# Mutating a nanobody against a small zinc finger protein

The site considered here, on the small CPxCG-related zinc finger protein, poses a problem of mixed chemistry. Much of it is made of loops, in which hydrophobic side chains lie among acidic and basic ones. A binder has to cover the oily groups without stripping polar groups of their water and leaving them unpaired.

Target sequence: MACSLCRSEQLAFPVPDVAREHLPDDRPGAALCTRCLAVEPVDDPPPERPVFSGSIPGFPDGEAGAIVACLFALVDSLALYRAEISALASEAERRGVDVLLLVDRLASTDGVEPYFDVSRRSRQLAQLLYE

Starting nanobody sequence: QWQLVESGGGLVQAGGSLRLSCTASGFTVSDVLMGWYRQTAGNEREWVAWINTSGRAMYADSVKGRFTISRDNAKNTVYLQMNSLKPEDTAVYYCAAFEGMWRPGGGGLYWGQGTPVTVSS

Co-folded model of the target and the binder:
Amino acid sequence: MACSLCRSEQLAFPVPDVAREHLPDDRPGAALCTRCLAVEPVDDPPPERPVFSGSIPGFPDGEAGAIVACLFALVDSLALYRAEISALASEAERRGVDVLLLVDRLASTDGVEPYFDVSRRSRQLAQLLYE
Amino acid sequence: QWQLVESGGGLVQAGGSLRLSCTASGFTVSDVLMGWYRQTAGNEREWVAWINTSGRAMYADSVKGRFTISRDNAKNTVYLQMNSLKPEDTAVYYCAAFEGMWRPGGGGLYWGQGTPVTVSS
Repeated sequence: MACSLCRSEQLAFPVPDVAREHLPDDRPGAALCTRCLAVEPVDDPPPERPVFSGSIPGFPDGEAGAIVACLFALVDSLALYRAEISALASEAERRGVDVLLLVDRLASTDGVEPYFDVSRRSRQLAQLLYE
Repeated sequence: QWQLVESGGGLVQAGGSLRLSCTASGFTVSDVLMGWYRQTAGNEREWVAWINTSGRAMYADSVKGRFTISRDNAKNTVYLQMNSLKPEDTAVYYCAAFEGMWRPGGGGLYWGQGTPVTVSS
């Protein structure tokens, strides 16, 4: 699969149940770009999650990784989806993922060039999560 | 109302240069990710470059080092400077504005009308 923004490889996965209500519609899957971290809806996801860390060093695996990827689908529209992003971040953090630390680490990972403004979105996330 | 108006396309010899412009109205280009894409007959649109809200740019491997995307906020315009042009760069070039990955029932690419570029050998 190829990313709509940069045509790099994507990792497709089914949207986890816990993330479902926080996404803008009911499309069943998502695809995470291994280079720019863009996350697109997918009508026809594979039944099983990929090993995210196999393609993106340091990316969380399992359900936590799928939740973080869903958060990245919304992060550049933070003003529209504040409550949804907060909920997704809380679900990821319950599973041992420090979202702010992860975003910082991914931004300095070779081969990863986030599509969103890392400095701006990290500050906004910090305000959202710790107020 | 939102509009994207592309200009600057044309016929150019291989090795030459061309600058494409994309002027937006109805929104501010620095508030969204802006990109250039291109399409040849019978093929899907191919990504060329994007510039995000922080001004960071990314390029397809086929154009890296030859093409530069830039933004002039005072003119609400995005540019694609194309240098060292090759016949394989021949395509219709489209400007796109990208407000978000996930919208109810769809995704958020807003396209210009396209400007044709022909690079002769």

Residues are numbered sequentially along each chain, not by an antibody scheme. Every complex described is a computed model, and every binding outcome is a prediction drawn from such models rather than a measurement.

The starting binder meets the target through its three variable loops, CDR1, CDR2 and CDR3, and part of its framework. All mutations are in the binder. Each mutant is made from, and compared with, the best design so far, called the baseline.

1. R56→N, in CDR2, scores about level with the baseline. The arginine forms a salt bridge with target E113, whereas the asparagine finds no lasting partner. The ion pair seems to be worth little in this setting, as is common where water competes for both charges. The starting design remains the baseline.

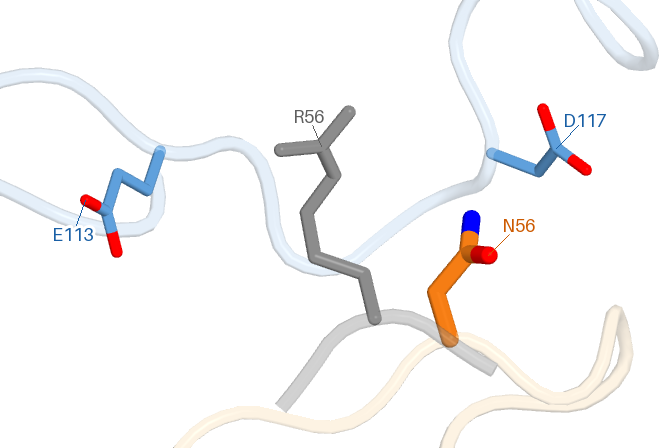
R56→N near target E113 and D117, with the old side chain in gray, the new one in orange and target residues in blue. These views use one predicted model apiece and draw its polar contacts as dashes; the text goes by what most predictions agree on, which may be fewer bonds.

2. M58→Y in CDR2, with G100→K in CDR3, is disfavored by the calculation. In the baseline, M58 lies against target C6, R35 and E113, and G100 only grazes target S77. The mutant cannot be placed reliably on the target, so its contacts offer no explanation, and the blame cannot be divided between the ring and the positive charge. Neither mutation is kept.

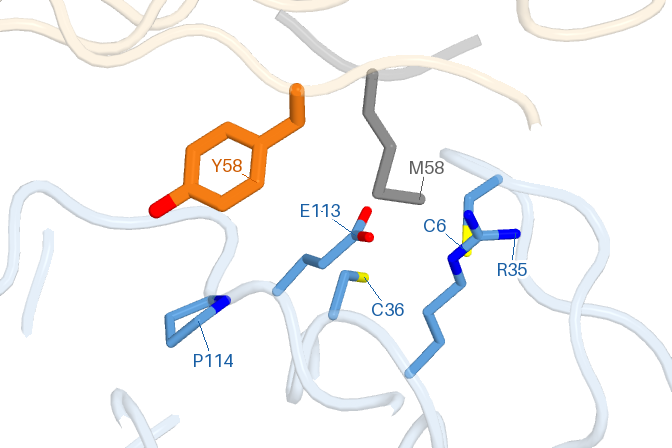
M58→Y with target C6, R35, C36, E113 and P114.

3. N52→Y, in CDR2, gives a predicted gain. The asparagine brushes the target loop from P114 to D117, and the tyrosine touches target E113 to Y115 just as lightly. Elsewhere, binder W50 gains contact with target C36, while binder W47 loses its hold on target L5 and binder S54 leaves target D117. This mixed exchange does not clearly explain the gain. Y52 enters the baseline.

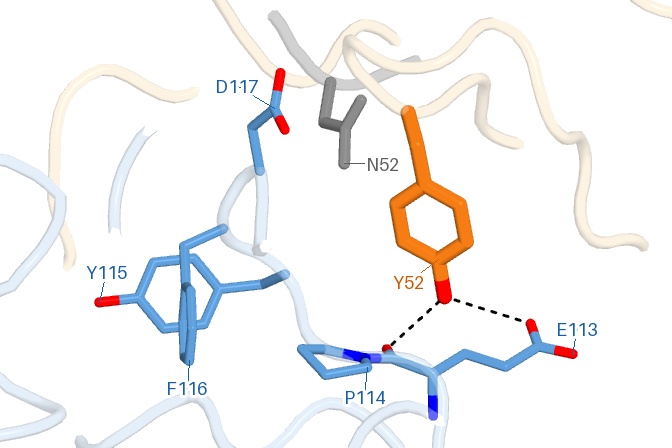
N52→Y beside target residues E113 to D117.

4. W50→D, in CDR2, is predicted to destabilize the complex greatly. The tryptophan covers target L5, C6 and C36, a largely nonpolar patch, and with aspartate the model finds no dependable binding arrangement. A small charged group is probably a poor cover for a surface suited to a broad ring. W50 stays.

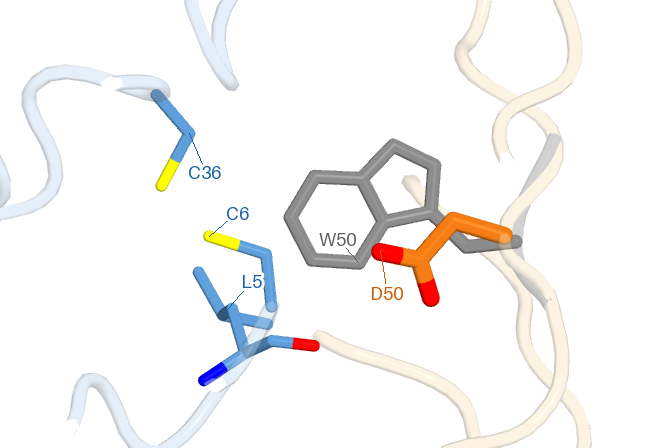
W50→D with target L5, C6 and C36, the mutant overlaid on the baseline's pose.

5. G100→D and L109→I, both in CDR3, together score far above the baseline. The glycine has no persistent contact, but the aspartate rests against target Y81 and hydrogen-bonds to it. The isoleucine, branched closer to the backbone, settles onto target S4, which the leucine only skims. Binder W102 also trades a hydrogen bond with target D25 for one with the backbone of target V39, while binder M101 and R103 lose contacts with target L5 and R27, respectively. Either mutation, or both, could account for the gain, and both are carried forward.

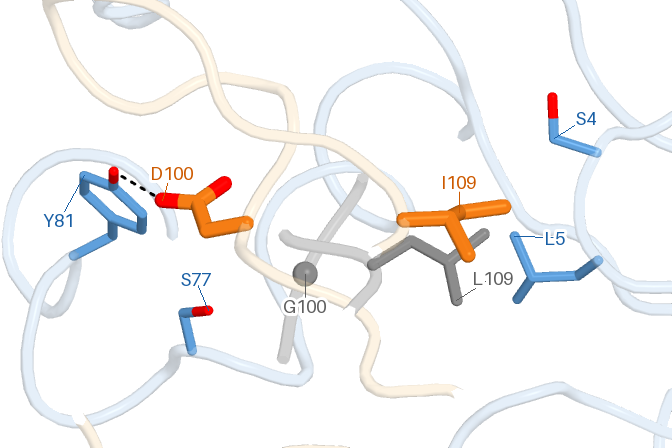
G100→D and L109→I with target S4, L5, S77 and Y81.

6. M58→I with D100→P brings a large predicted loss. The methionine now rests on target E113, which the shorter isoleucine hardly reaches. The proline touches target S77 but gives up the hydrogen bond to target Y81, and its ring may also constrain CDR3 awkwardly. Both mutations could contribute, and the baseline takes neither.

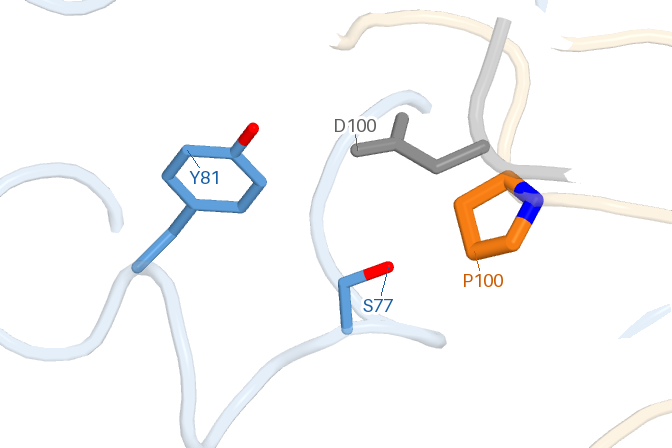
D100→P with target S77 and Y81.

7. D100→E makes the design less likely to bind, by the model. Glutamate keeps the negative charge, the packing against target Y81 and the hydrogen bond, so the contacts alone do not explain the result. One possibility is that the longer, more flexible side chain pays more to hold the same interaction. D100 is retained.

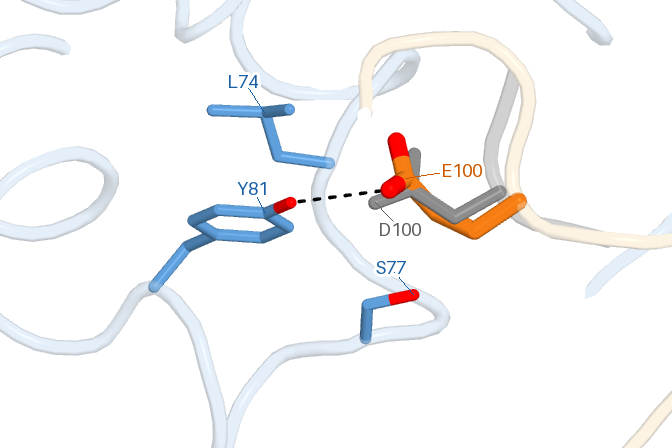
D100→E with target L74, S77 and Y81.

8. M101→L, in CDR3, scores below the baseline. Both side chains lie against target E40, so no lost partner accounts for the difference. The unbranched methionine may follow this surface more easily than a forked leucine of similar size. M101 stays.

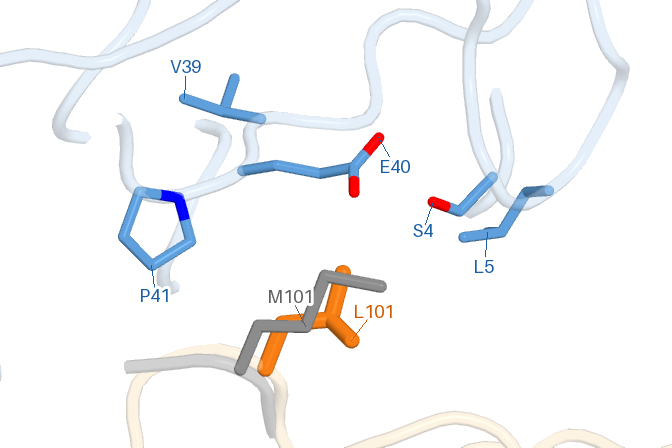
M101→L with target S4, L5, V39, E40 and P41.

9. Y52→L is disfavored by the calculation. In the current baseline, the tyrosine is more closely engaged than when it was introduced: it hydrogen-bonds to the backbone of target P114 and lies along target Y115, F116 and D117. Leucine keeps only the Y115 contact, and a new contact between binder L33 and target L5 apparently fails to compensate. The loop seems to reward the reach and polar tip of tyrosine, which is kept.

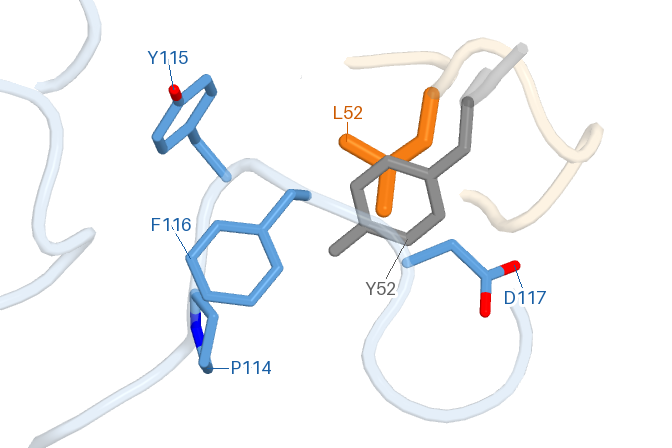
Y52→L beside target P114, Y115, F116 and D117.

10. F98→D, in CDR3, leaves the design far less likely to bind, by the model. The phenylalanine sits against target L5, and the mutant yields no trustworthy placement. A leucine side chain offers a carboxylate nothing in return for lost water, so the likely problem is the same as at binder position 50. F98 remains.

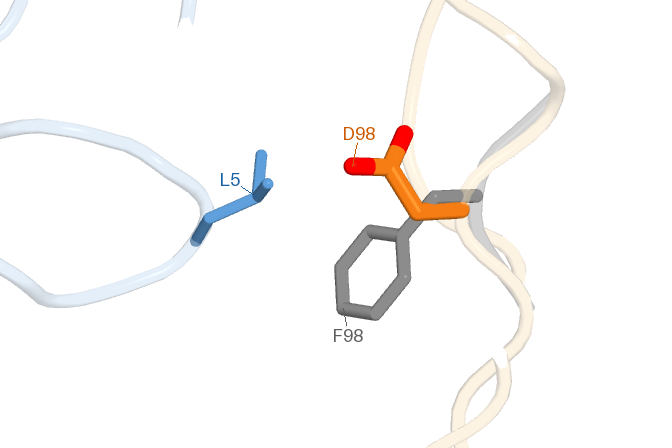
F98→D with target L5, the mutant overlaid on the baseline's pose.

11. Y52→S with R56→N scores far below the baseline. The serine hydrogen-bonds to the backbone of target Y115 but lacks the ring's packing along that loop. At position 56, a salt bridge, now with target D117, gives way to packing on D117 and a hydrogen bond to the backbone of target P114. Among more distant shifts, binder E44 loses its salt bridge with target R7 and binder W50 leaves target C36. Mutant 9 makes the missing ring a plausible cause, though this pair cannot establish it. The baseline is unchanged.

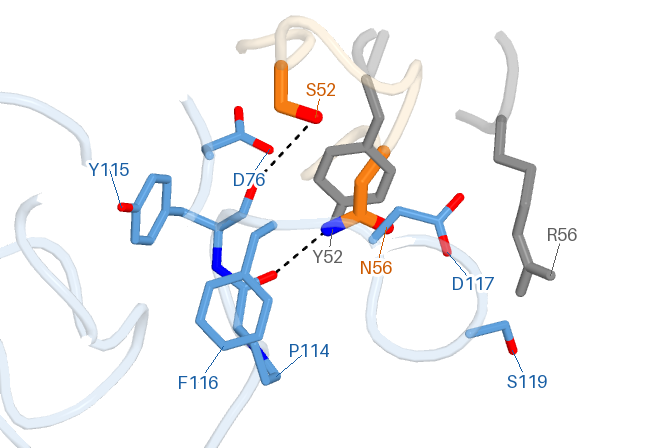
Y52→S and R56→N with target D76, P114 to D117, and S119.

12. I109→S produces a large predicted loss. The isoleucine presses against target S4, while the serine mutant has no reliable modeled arrangement. A small polar group probably fails to fill the space that the branched hydrocarbon occupies. I109 stays.

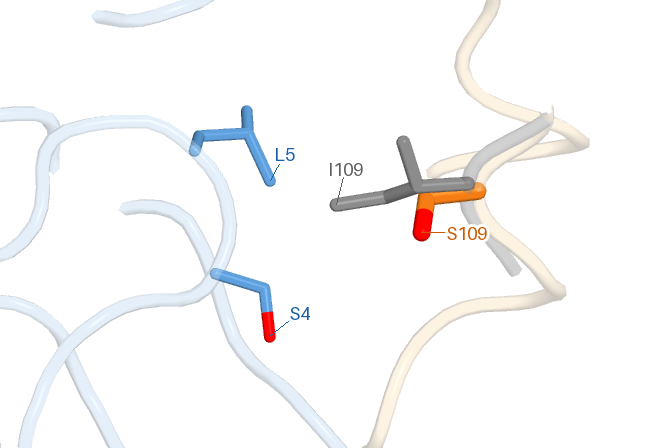
I109→S with target S4 and L5, the mutant overlaid on the baseline's pose.

13. R103→G with I109→N, both in CDR3, is strongly disfavored by the calculation. In the baseline, the arginine only grazes target Y81 and the isoleucine sits on target S4. The mutant's placement is too uncertain to read. A polar residue at 109 could explain the loss, in line with mutant 12, but glycine may also loosen the loop. Both mutations are dropped.

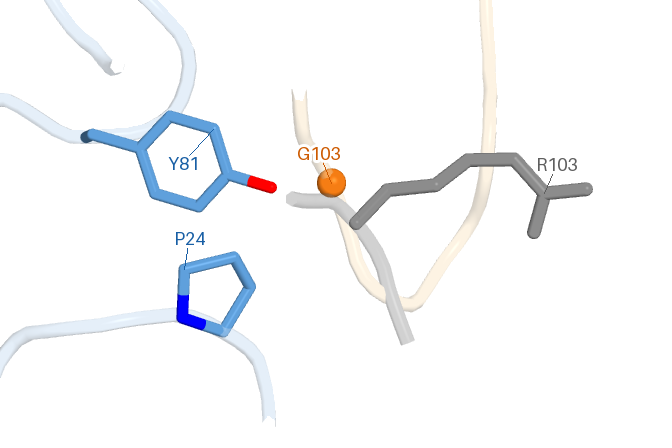
R103→G with target P24 and Y81.

14. R56→N, alone on the current baseline, is predicted to stabilize the complex. The arginine's salt bridge with target D117 is replaced by a hydrogen bond and packing against the same residue, while binder P104 eases away from target P24. The same mutation makes no clear difference in mutant 1, where asparagine has no steady partner. The intervening mutations may have positioned CDR2 so that a short amide can reach D117, which shows why a mutation can deserve a second test in a new background. N56 joins the baseline.

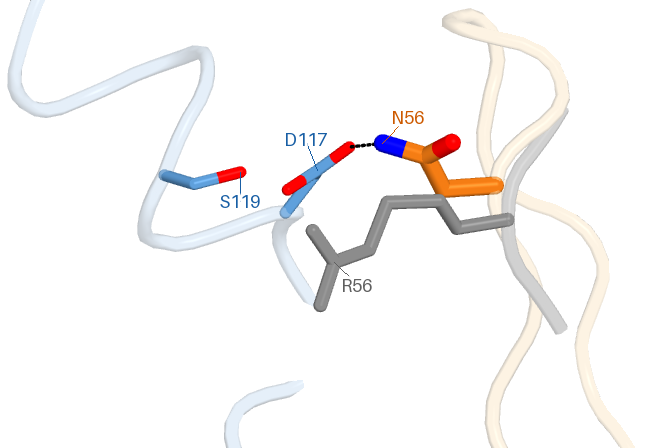
R56→N with target D117 and S119.

15. S54→G, in CDR2, leaves the prediction essentially unchanged. The serine hydrogen-bonds to target D117 and leans on target R120, whereas glycine keeps only a faint touch on R120. These contacts seem dispensable, or else the added backbone freedom offsets their loss. The baseline keeps S54.

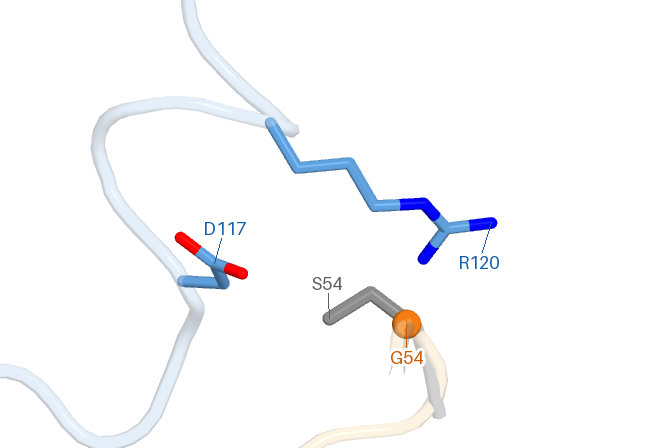
S54→G with target D117 and R120.

16. S54→W scores far below the baseline. The tryptophan keeps a hydrogen bond to target D117 and spreads over target F116, D117 and R120. However, binder Y52 loses its packing on D117, binder N56 loses its hydrogen bond to it, and binder L33 parts from target Y115. Since glycine is tolerated here, bulk is the likely trouble: the ring appears to make its contacts at its neighbors' expense. S54 stays.

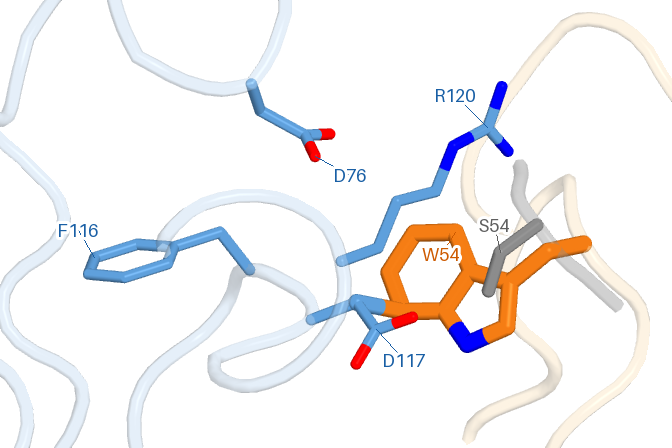
S54→W with target D76, F116, D117 and R120.

17. P104→L, in CDR3, is predicted to destabilize the complex greatly. The proline only skims target P24, and the leucine makes no lasting contact. Binder W50 and M101 gain contact with target L5, and binder W102 hydrogen-bonds to target D25, but binder L33, S54 and M101 lose their packing on target Y115, R120 and P41, respectively. The local contacts do not explain so large a loss, and proline may instead matter by holding CDR3 in shape. P104 is retained.

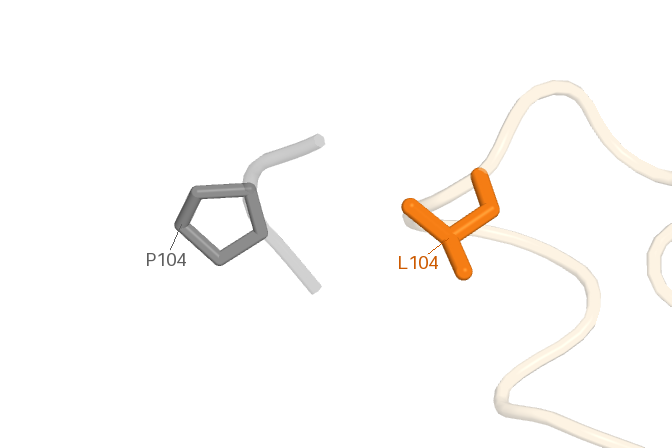
P104→L, with the baseline binder overlaid on the mutant's pose and no target residue near enough to draw.

The best design of the series is mutant 14, which carries N52→Y, R56→N, G100→D and L109→I. It scores far above the starting design, and its interface is modeled with confidence.

Final sequence: QWQLVESGGGLVQAGGSLRLSCTASGFTVSDVLMGWYRQTAGNEREWVAWIYTSGNAMYADSVKGRFTISRDNAKNTVYLQMNSLKPEDTAVYYCAAFEDMWRPGGGGIYWGQGTPVTVSS

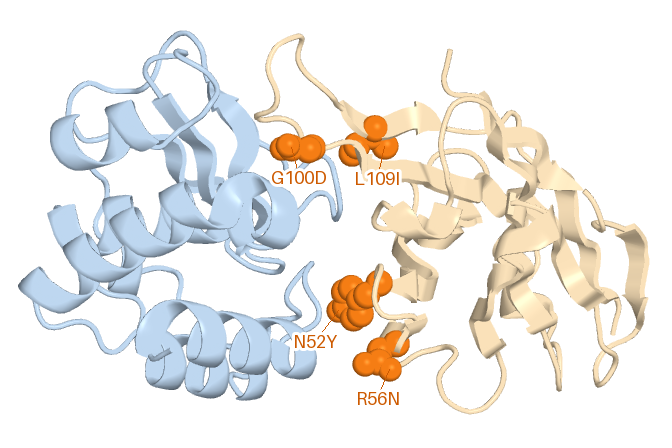
The whole final complex, with the target in pale blue, the binder in pale orange and the side chains that differ from the start as orange spheres.

Against this target, the predictions favor nonpolar cover around target S4, L5 and C36, supplied by aromatic rings at binder positions 50 and 98 and by isoleucine at 109. Along the target loop from E113 to D117, they favor tyrosine at binder position 52 and, with the other retained mutations present, asparagine at 56, beside a small residue at 54. Facing target Y81, they prefer aspartate to glutamate at binder position 100, and against target E40 they prefer methionine to leucine at 101. Binder W102 occupies a broad patch that includes target L23, P24, A30, P41 and L74, although no mutant tests it.

The predictions argue against aspartate in place of the rings at binder positions 50 and 98, a small polar residue at 109, a bulky one at 54, and replacing the proline at 104 with leucine. They favor hydrophobic cover for the oily patches and short polar side chains that reach their partners without crowding their neighbors.